Antibody variants against a phage protein

The target is a phage protein from Gammaproteobacteria.

Target sequence: MELIGKNNGRMIELKFLYSAVDDISKKEEITVTDYLAIKAFVIAEKQGLEEYAKTLQEDGRELSRDADAYLDLLFRMTADLSYTGEGIESAIFSAQSTACWAFYHWGLDKEK

Starting antibody Fv, numbered sequentially along each chain: VH: EVQLVQSGAEVKKPGSSVKVSCKASGGFSKTYYISWVRQAPGQGLEWMGAILPLRNYKNYAQKFQGRVTITADESTSTAYMELSSLRSEDTAVYYCARQEMRTFYFQYWGQGTLVTVSS VL: NFMLTQPHSVSESPGKTVTISCTRSSGSIYFEIVQWYQQRPGSAPTTVIYEDDKRPSGVPDRFSGSIDSSSNSASLTISGLKTEDEADYYCQSYDFDNKERVFGGGTKLTVL

All structures and binding effects here are computed, not measured.

Step 1. What does light-chain Phe96Leu do? Result: it is far superior by the score and becomes the parent, the design that later swaps build on. Like phenylalanine, leucine rests against the target's Arg76, Thr98 and Trp101, so local contacts do not explain the gain. Elsewhere, heavy-chain Asn56 gains hydrogen bonds to target Glu86 and Glu89, while heavy-chain Lys30 loses its salt bridge to target Glu28. The smaller side chain may let the antibody settle differently.

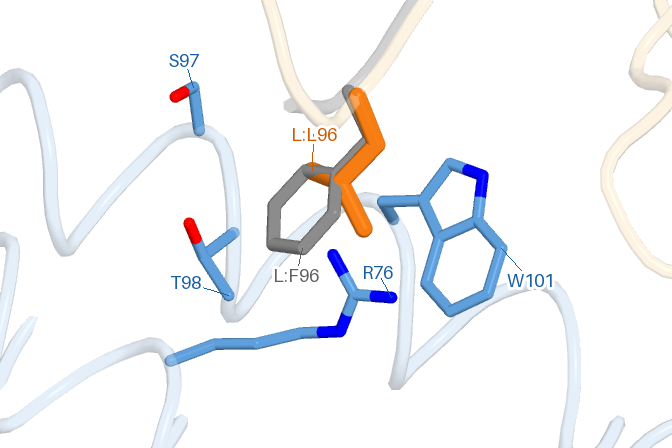
Light-chain Phe96Leu, with the old side chain gray, the new one orange, and target Arg76, Thr98 and Trp101 blue. Only one of the repeated predictions is pictured each time, with dashes for its possible hydrogen bonds; only those that persist from model to model count as bonds in the text.

Step 2. How does heavy-chain Arg55Leu fare? Result: far inferior to the parent. Arginine hydrogen-bonds to the backbone of target Ser25 and Lys27, pairs with Glu89 and lies against Phe93. Leucine can supply neither hydrogen bonds nor charge from its side chain, which may be why no reliable binding pose emerges.

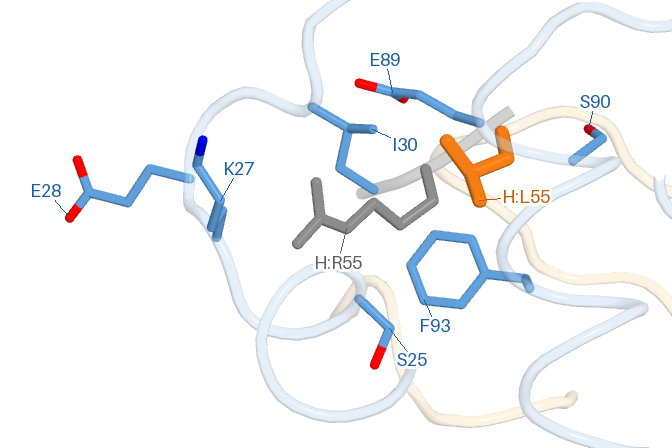
Heavy-chain Arg55Leu near target Ser25, Lys27, Glu89 and Phe93.

Step 3. What about heavy-chain Phe104Leu with light-chain Phe31Trp? Result: by the score, the pair is far inferior. Phe104 sits against target Cys100 and Trp101, whereas leucine only grazes Trp101. The new tryptophan leans on target Arg65 and His105, and the whole pose moves. Either swap could be responsible.

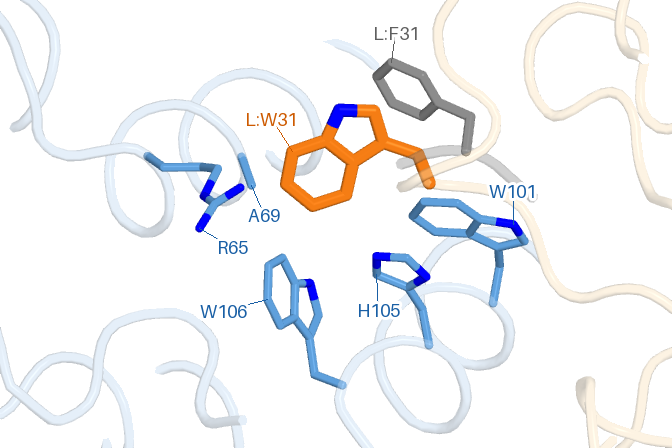
Light-chain Phe31Trp near target Arg65, Trp101 and His105, with the old binder overlaid on the new pose.

Step 4. What happens with heavy-chain Arg55His and Phe104Leu? Result: the variant is far inferior, and its placement is uncertain. Histidine is shorter than arginine and mostly neutral, so it probably cannot link the target's Lys27 backbone and Glu89. Leucine also removes the ring that meets target Cys100 and Trp101.

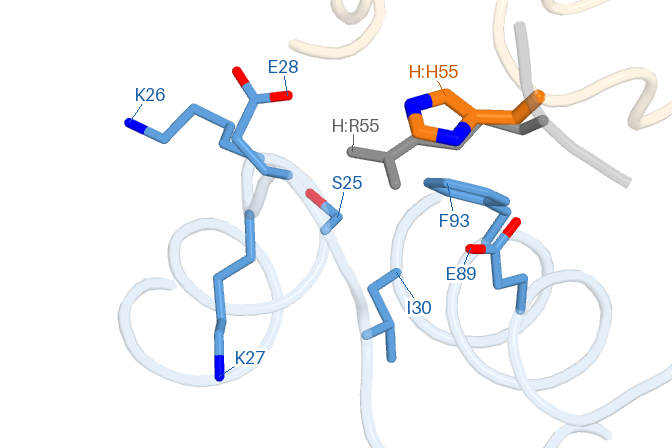
Heavy-chain Arg55His near target Ser25, Lys27 and Glu89.

Step 5. How do heavy-chain Tyr33Phe and light-chain Ile33Val compare with the parent? Result: far inferior by the score. The tyrosine brushes target Phe93 and Gln96, while phenylalanine holds no lasting contact. Valine keeps isoleucine's contact with target Tyr104 but loses Trp101. Heavy-chain Met101 also loses its hold on target Phe93 and Gln96, suggesting that small trims can disturb other positions.

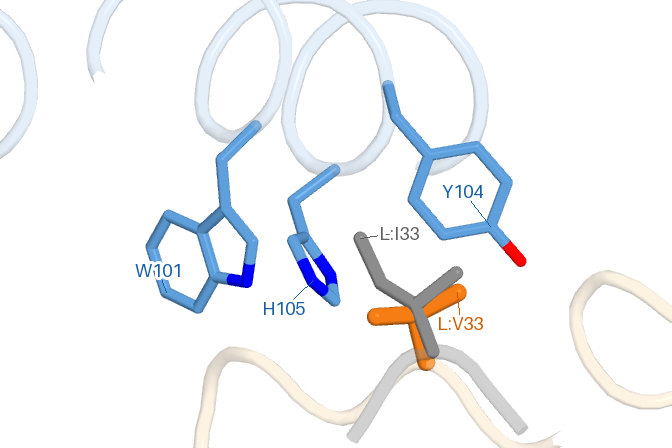
Light-chain Ile33Val beside target Trp101 and Tyr104.

Step 6. What comes of light-chain Tyr94Ile and Asp97Asn? Result: this design is inferior, so the parent stays. Tyr94 hydrogen-bonds to target Ser97 and touches Trp101, and isoleucine does neither. Neutral asparagine gives up aspartate's salt bridge to target Arg76. Both losses plausibly matter.

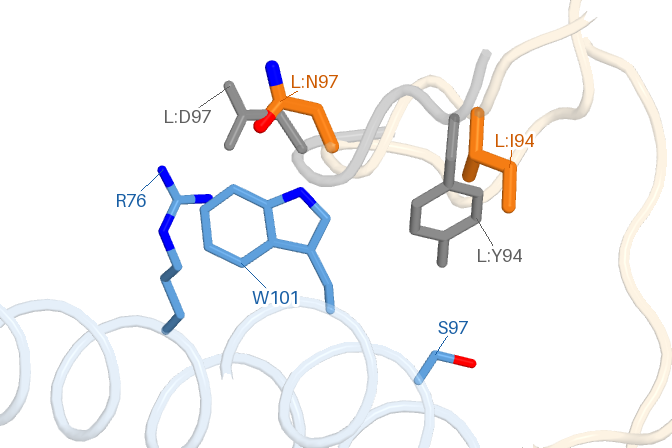
Light-chain Tyr94Ile and Asp97Asn with target Arg76, Ser97 and Trp101.

Step 7. What about light-chain Phe31Arg and Glu32Leu? Result: the pair is superior by the score and is carried forward. Phe31 only skims target Trp101 and His105. Arginine lies against Trp101, makes backbone hydrogen bonds with both, and forms a salt bridge to target Asp72, which may outweigh having the target's positive Arg76 nearby. Position 32 makes little contact before or after, though its share is not isolated.

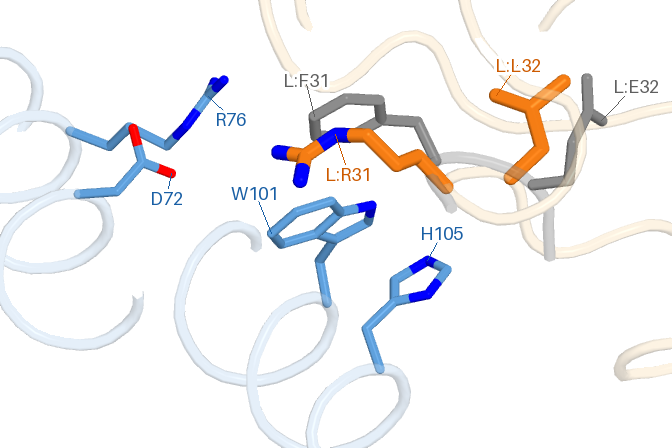
Light-chain Phe31Arg and Glu32Leu with target Asp72, Arg76, Trp101 and His105.

Step 8. How does heavy-chain Asn56Ser fare alongside light-chain Leu96Phe? Result: inferior to the new parent. Serine hydrogen-bonds to target Glu89 but lacks asparagine's bond to the Glu86 backbone. The restored phenylalanine meets target Thr98 and Trp101 but misses Arg76. Given step 1, that reversal probably contributes.

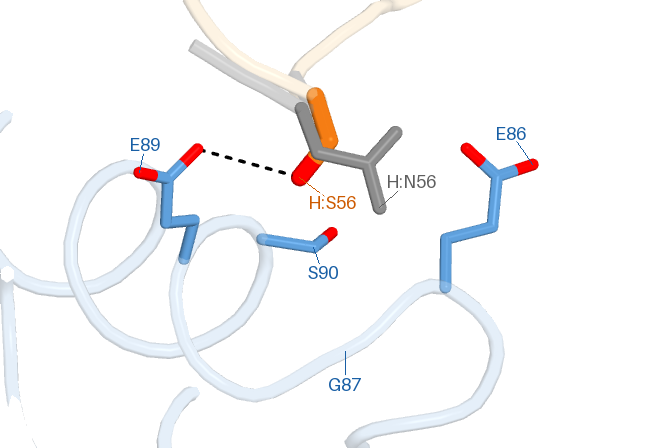
Heavy-chain Asn56Ser beside target Glu86 and Glu89.

Step 9. What do heavy-chain Asn56Ile and Phe104Met do? Result: they are far inferior by the score, with no dependable pose. Isoleucine has no amide to bond with the target's Glu86 backbone, and methionine offers a flexible chain where a flat ring meets target Cys100 and Trp101. Either change could unsettle the fit.

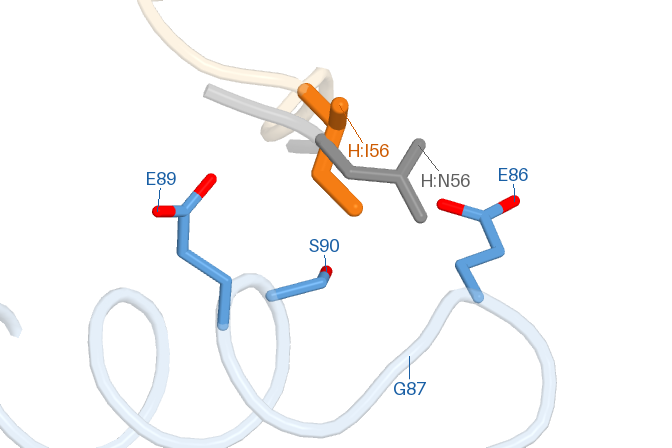
Heavy-chain Asn56Ile near target Glu86, Glu89 and Ser90.

Step 10. And heavy-chain Tyr33Ile with Met101Phe? Result: the combination is far inferior. In the parent, both residues face target Phe93 and Gln96, the tyrosine loosely and the methionine closely, with a backbone hydrogen bond to Gln96. The variant cannot be placed with confidence, so its contacts offer no explanation.

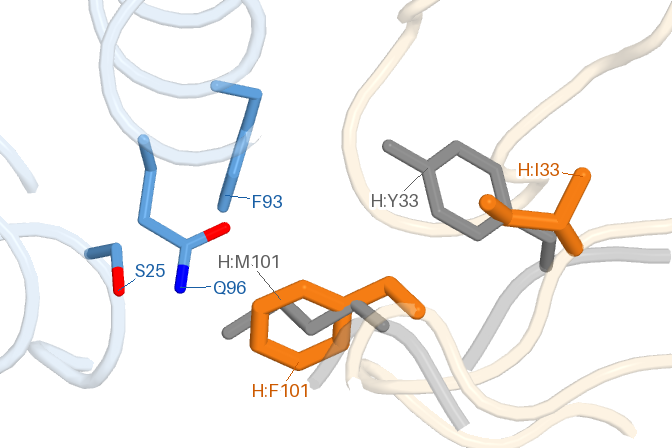
Heavy-chain Met101Phe and Tyr33Ile with target Ser25, Phe93 and Gln96.

Step 11. What follows from light-chain Arg31Gln and Asp52Ile? Result: an inferior design by the score. Glutamine rests on target His105 but has no charge to pair with Asp72. Isoleucine trades aspartate's hydrogen bond to target Tyr104 for a faint touch on Leu108. The lost polar contacts are the likely cost.

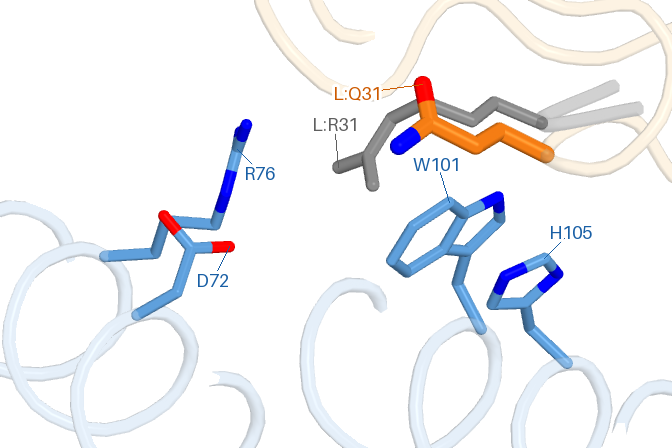
Light-chain Arg31Gln near target Asp72, Trp101 and His105.

Step 12. How about heavy-chain Lys30Arg with light-chain Lys99Asn? Result: far inferior, and no trustworthy pose is found. In the parent, Lys30 simply leans on target Glu28, whereas Lys99 forms a salt bridge to target Asp80 and hydrogen-bonds to Ser97, Thr98 and the Ser94 backbone. A short, neutral asparagine seems unlikely to sustain that network.

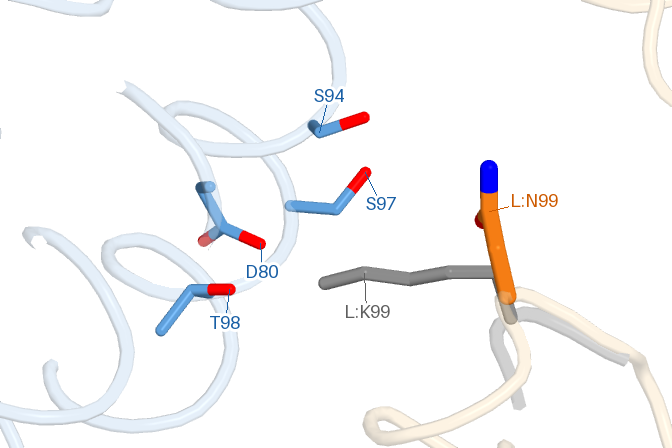
Light-chain Lys99Asn among target Asp80, Ser94, Ser97 and Thr98.

Step 13. What is the effect of heavy-chain Tyr57His and Phe104Asn? Result: the score rates the pair far inferior. Histidine keeps tyrosine's contacts with target Ser90 and Phe93 and hydrogen-bonds to Ser90, but loses Ser94. Polar asparagine leaves target Cys100 and Trp101, only brushing Tyr104. Heavy-chain Asn56 also loses its bonds to target Glu86 and Glu89.

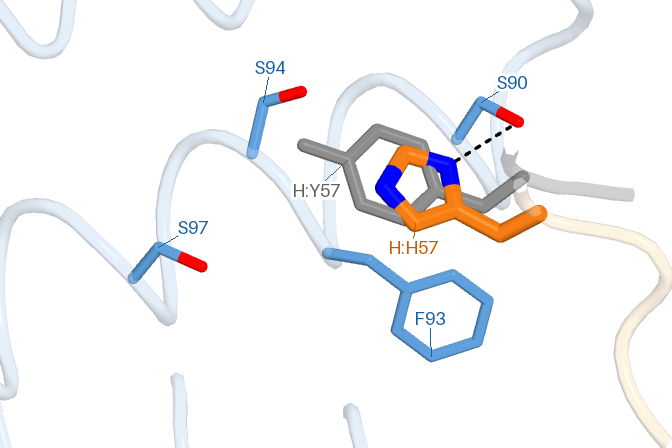
Heavy-chain Tyr57His beside target Ser90, Phe93 and Ser94.

Step 14. What does heavy-chain Tyr57Ser do alone? Result: it is far inferior to the parent. Tyrosine lies along the target helix at Ser90, Phe93 and Ser94, which serine scarcely reaches. Hydrogen bonds from heavy-chain Asn56 and Met101 to the target vanish too, so the ring probably helps seat the surrounding loops.

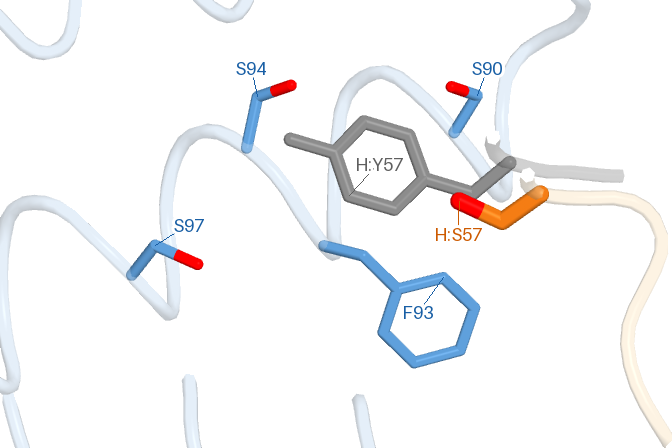
Heavy-chain Tyr57Ser with target Ser90, Phe93 and Ser94.

Step 15. How do light-chain Leu96Phe and Asp97Glu fare? Result: far inferior by the score. Glutamate preserves the salt bridge to target Arg76, but phenylalanine retains only target Trp101, losing Arg76 and Thr98. Heavy-chain Met101 also loses its bond to target Gln96. Enlarging both neighbours may crowd this light-chain loop.

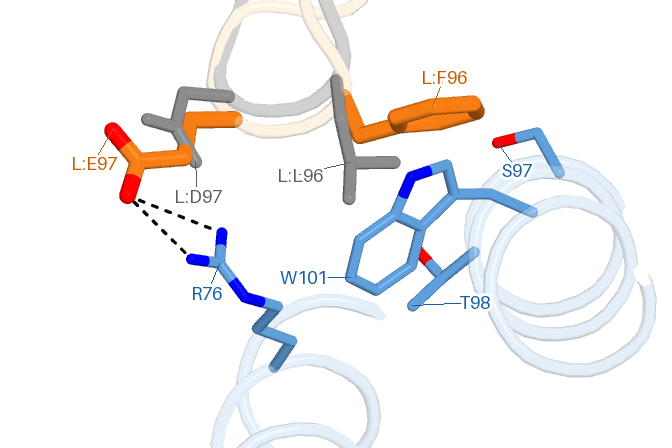
Light-chain Leu96Phe and Asp97Glu near target Arg76, Thr98 and Trp101.

Step 16. What about heavy-chain Tyr57Thr with light-chain Glu51Phe? Result: the variant is far inferior and lacks a convincing pose. In the parent, Glu51 touches target Tyr104 and makes a backbone hydrogen bond with it. Phenylalanine might disturb that fit, though step 14 suggests that losing the Tyr57 ring could be enough.

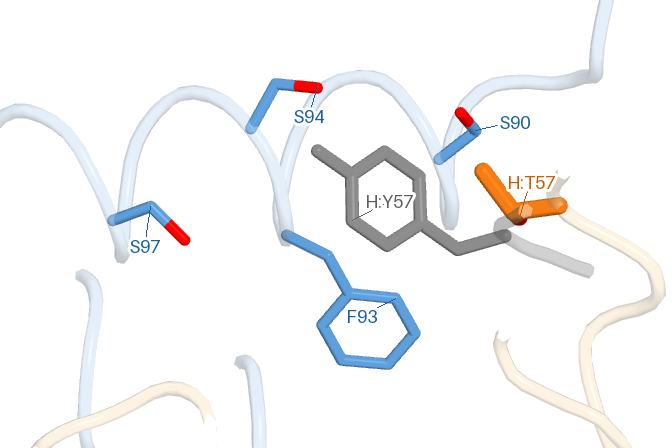
Heavy-chain Tyr57Thr near target Ser90, Phe93 and Ser94.

Step 17. What happens when heavy-chain Lys30Arg joins Met101Phe? Result: the pair is superior by the score, and both swaps are kept. Arginine rests on target Glu28, as lysine does. Phenylalanine preserves methionine's contacts with target Phe93 and Gln96 and adds Ser25, perhaps filling the space better. Heavy-chain Arg55 gains a hydrogen bond to the target's Glu28 backbone, and heavy-chain Tyr57 gains one to target Ser94. This points to heavy-chain Tyr33Ile and light-chain Lys99Asn as the likelier problems in steps 10 and 12.

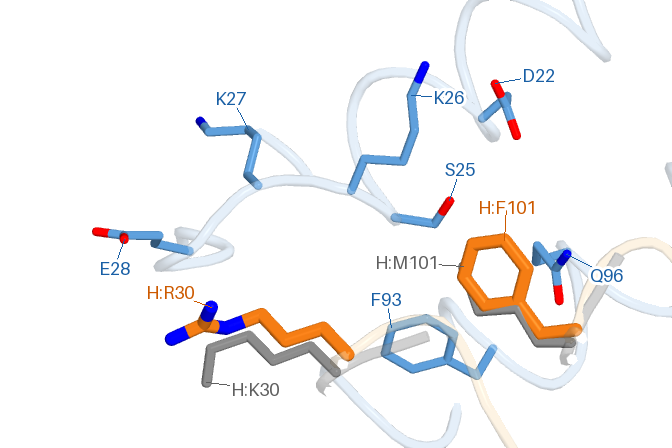
Heavy-chain Met101Phe and Lys30Arg with target Ser25, Glu28, Phe93 and Gln96.

The best design overall comes from step 17 and is far superior to the start by the score, with a confidently predicted interface. It carries heavy-chain Lys30Arg and Met101Phe, plus light-chain Phe31Arg, Glu32Leu and Phe96Leu.

Final sequence: VH: EVQLVQSGAEVKKPGSSVKVSCKASGGFSRTYYISWVRQAPGQGLEWMGAILPLRNYKNYAQKFQGRVTITADESTSTAYMELSSLRSEDTAVYYCARQEFRTFYFQYWGQGTLVTVSS VL: NFMLTQPHSVSESPGKTVTISCTRSSGSIYRLIVQWYQQRPGSAPTTVIYEDDKRPSGVPDRFSGSIDSSSNSASLTISGLKTEDEADYYCQSYDLDNKERVFGGGTKLTVL

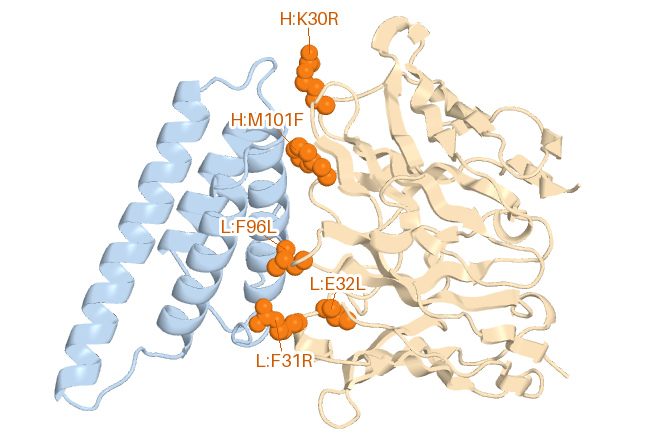
The final complex, with the target pale blue, the binder pale orange and side chains that differ from the start as orange spheres.

For this target, the predictions favor rings and fitted hydrophobic side chains along the helical stretch from Phe93 to Tyr104. Heavy-chain Tyr57 and Phe101 cover target Phe93, while heavy-chain Phe104 and light-chain Ile33 and Leu96 surround target Trp101.

Around that core, they favor complementary charges: heavy-chain Arg55 for target Glu89, and light-chain Arg31, Asp97 and Lys99 for target Asp72, Arg76 and Asp80, respectively. Heavy-chain Asn56 and light-chain Asp52 and Tyr94 add hydrogen bonds.

The clearest things to avoid, each tested alone, are leucine at heavy-chain 55, serine at heavy-chain 57 and phenylalanine at light-chain 96. With less certainty, because the swaps come in pairs, the predictions also disfavor replacing heavy-chain Tyr33 or Phe104, shortening light-chain Ile33, or neutralizing the light-chain residues that form salt bridges.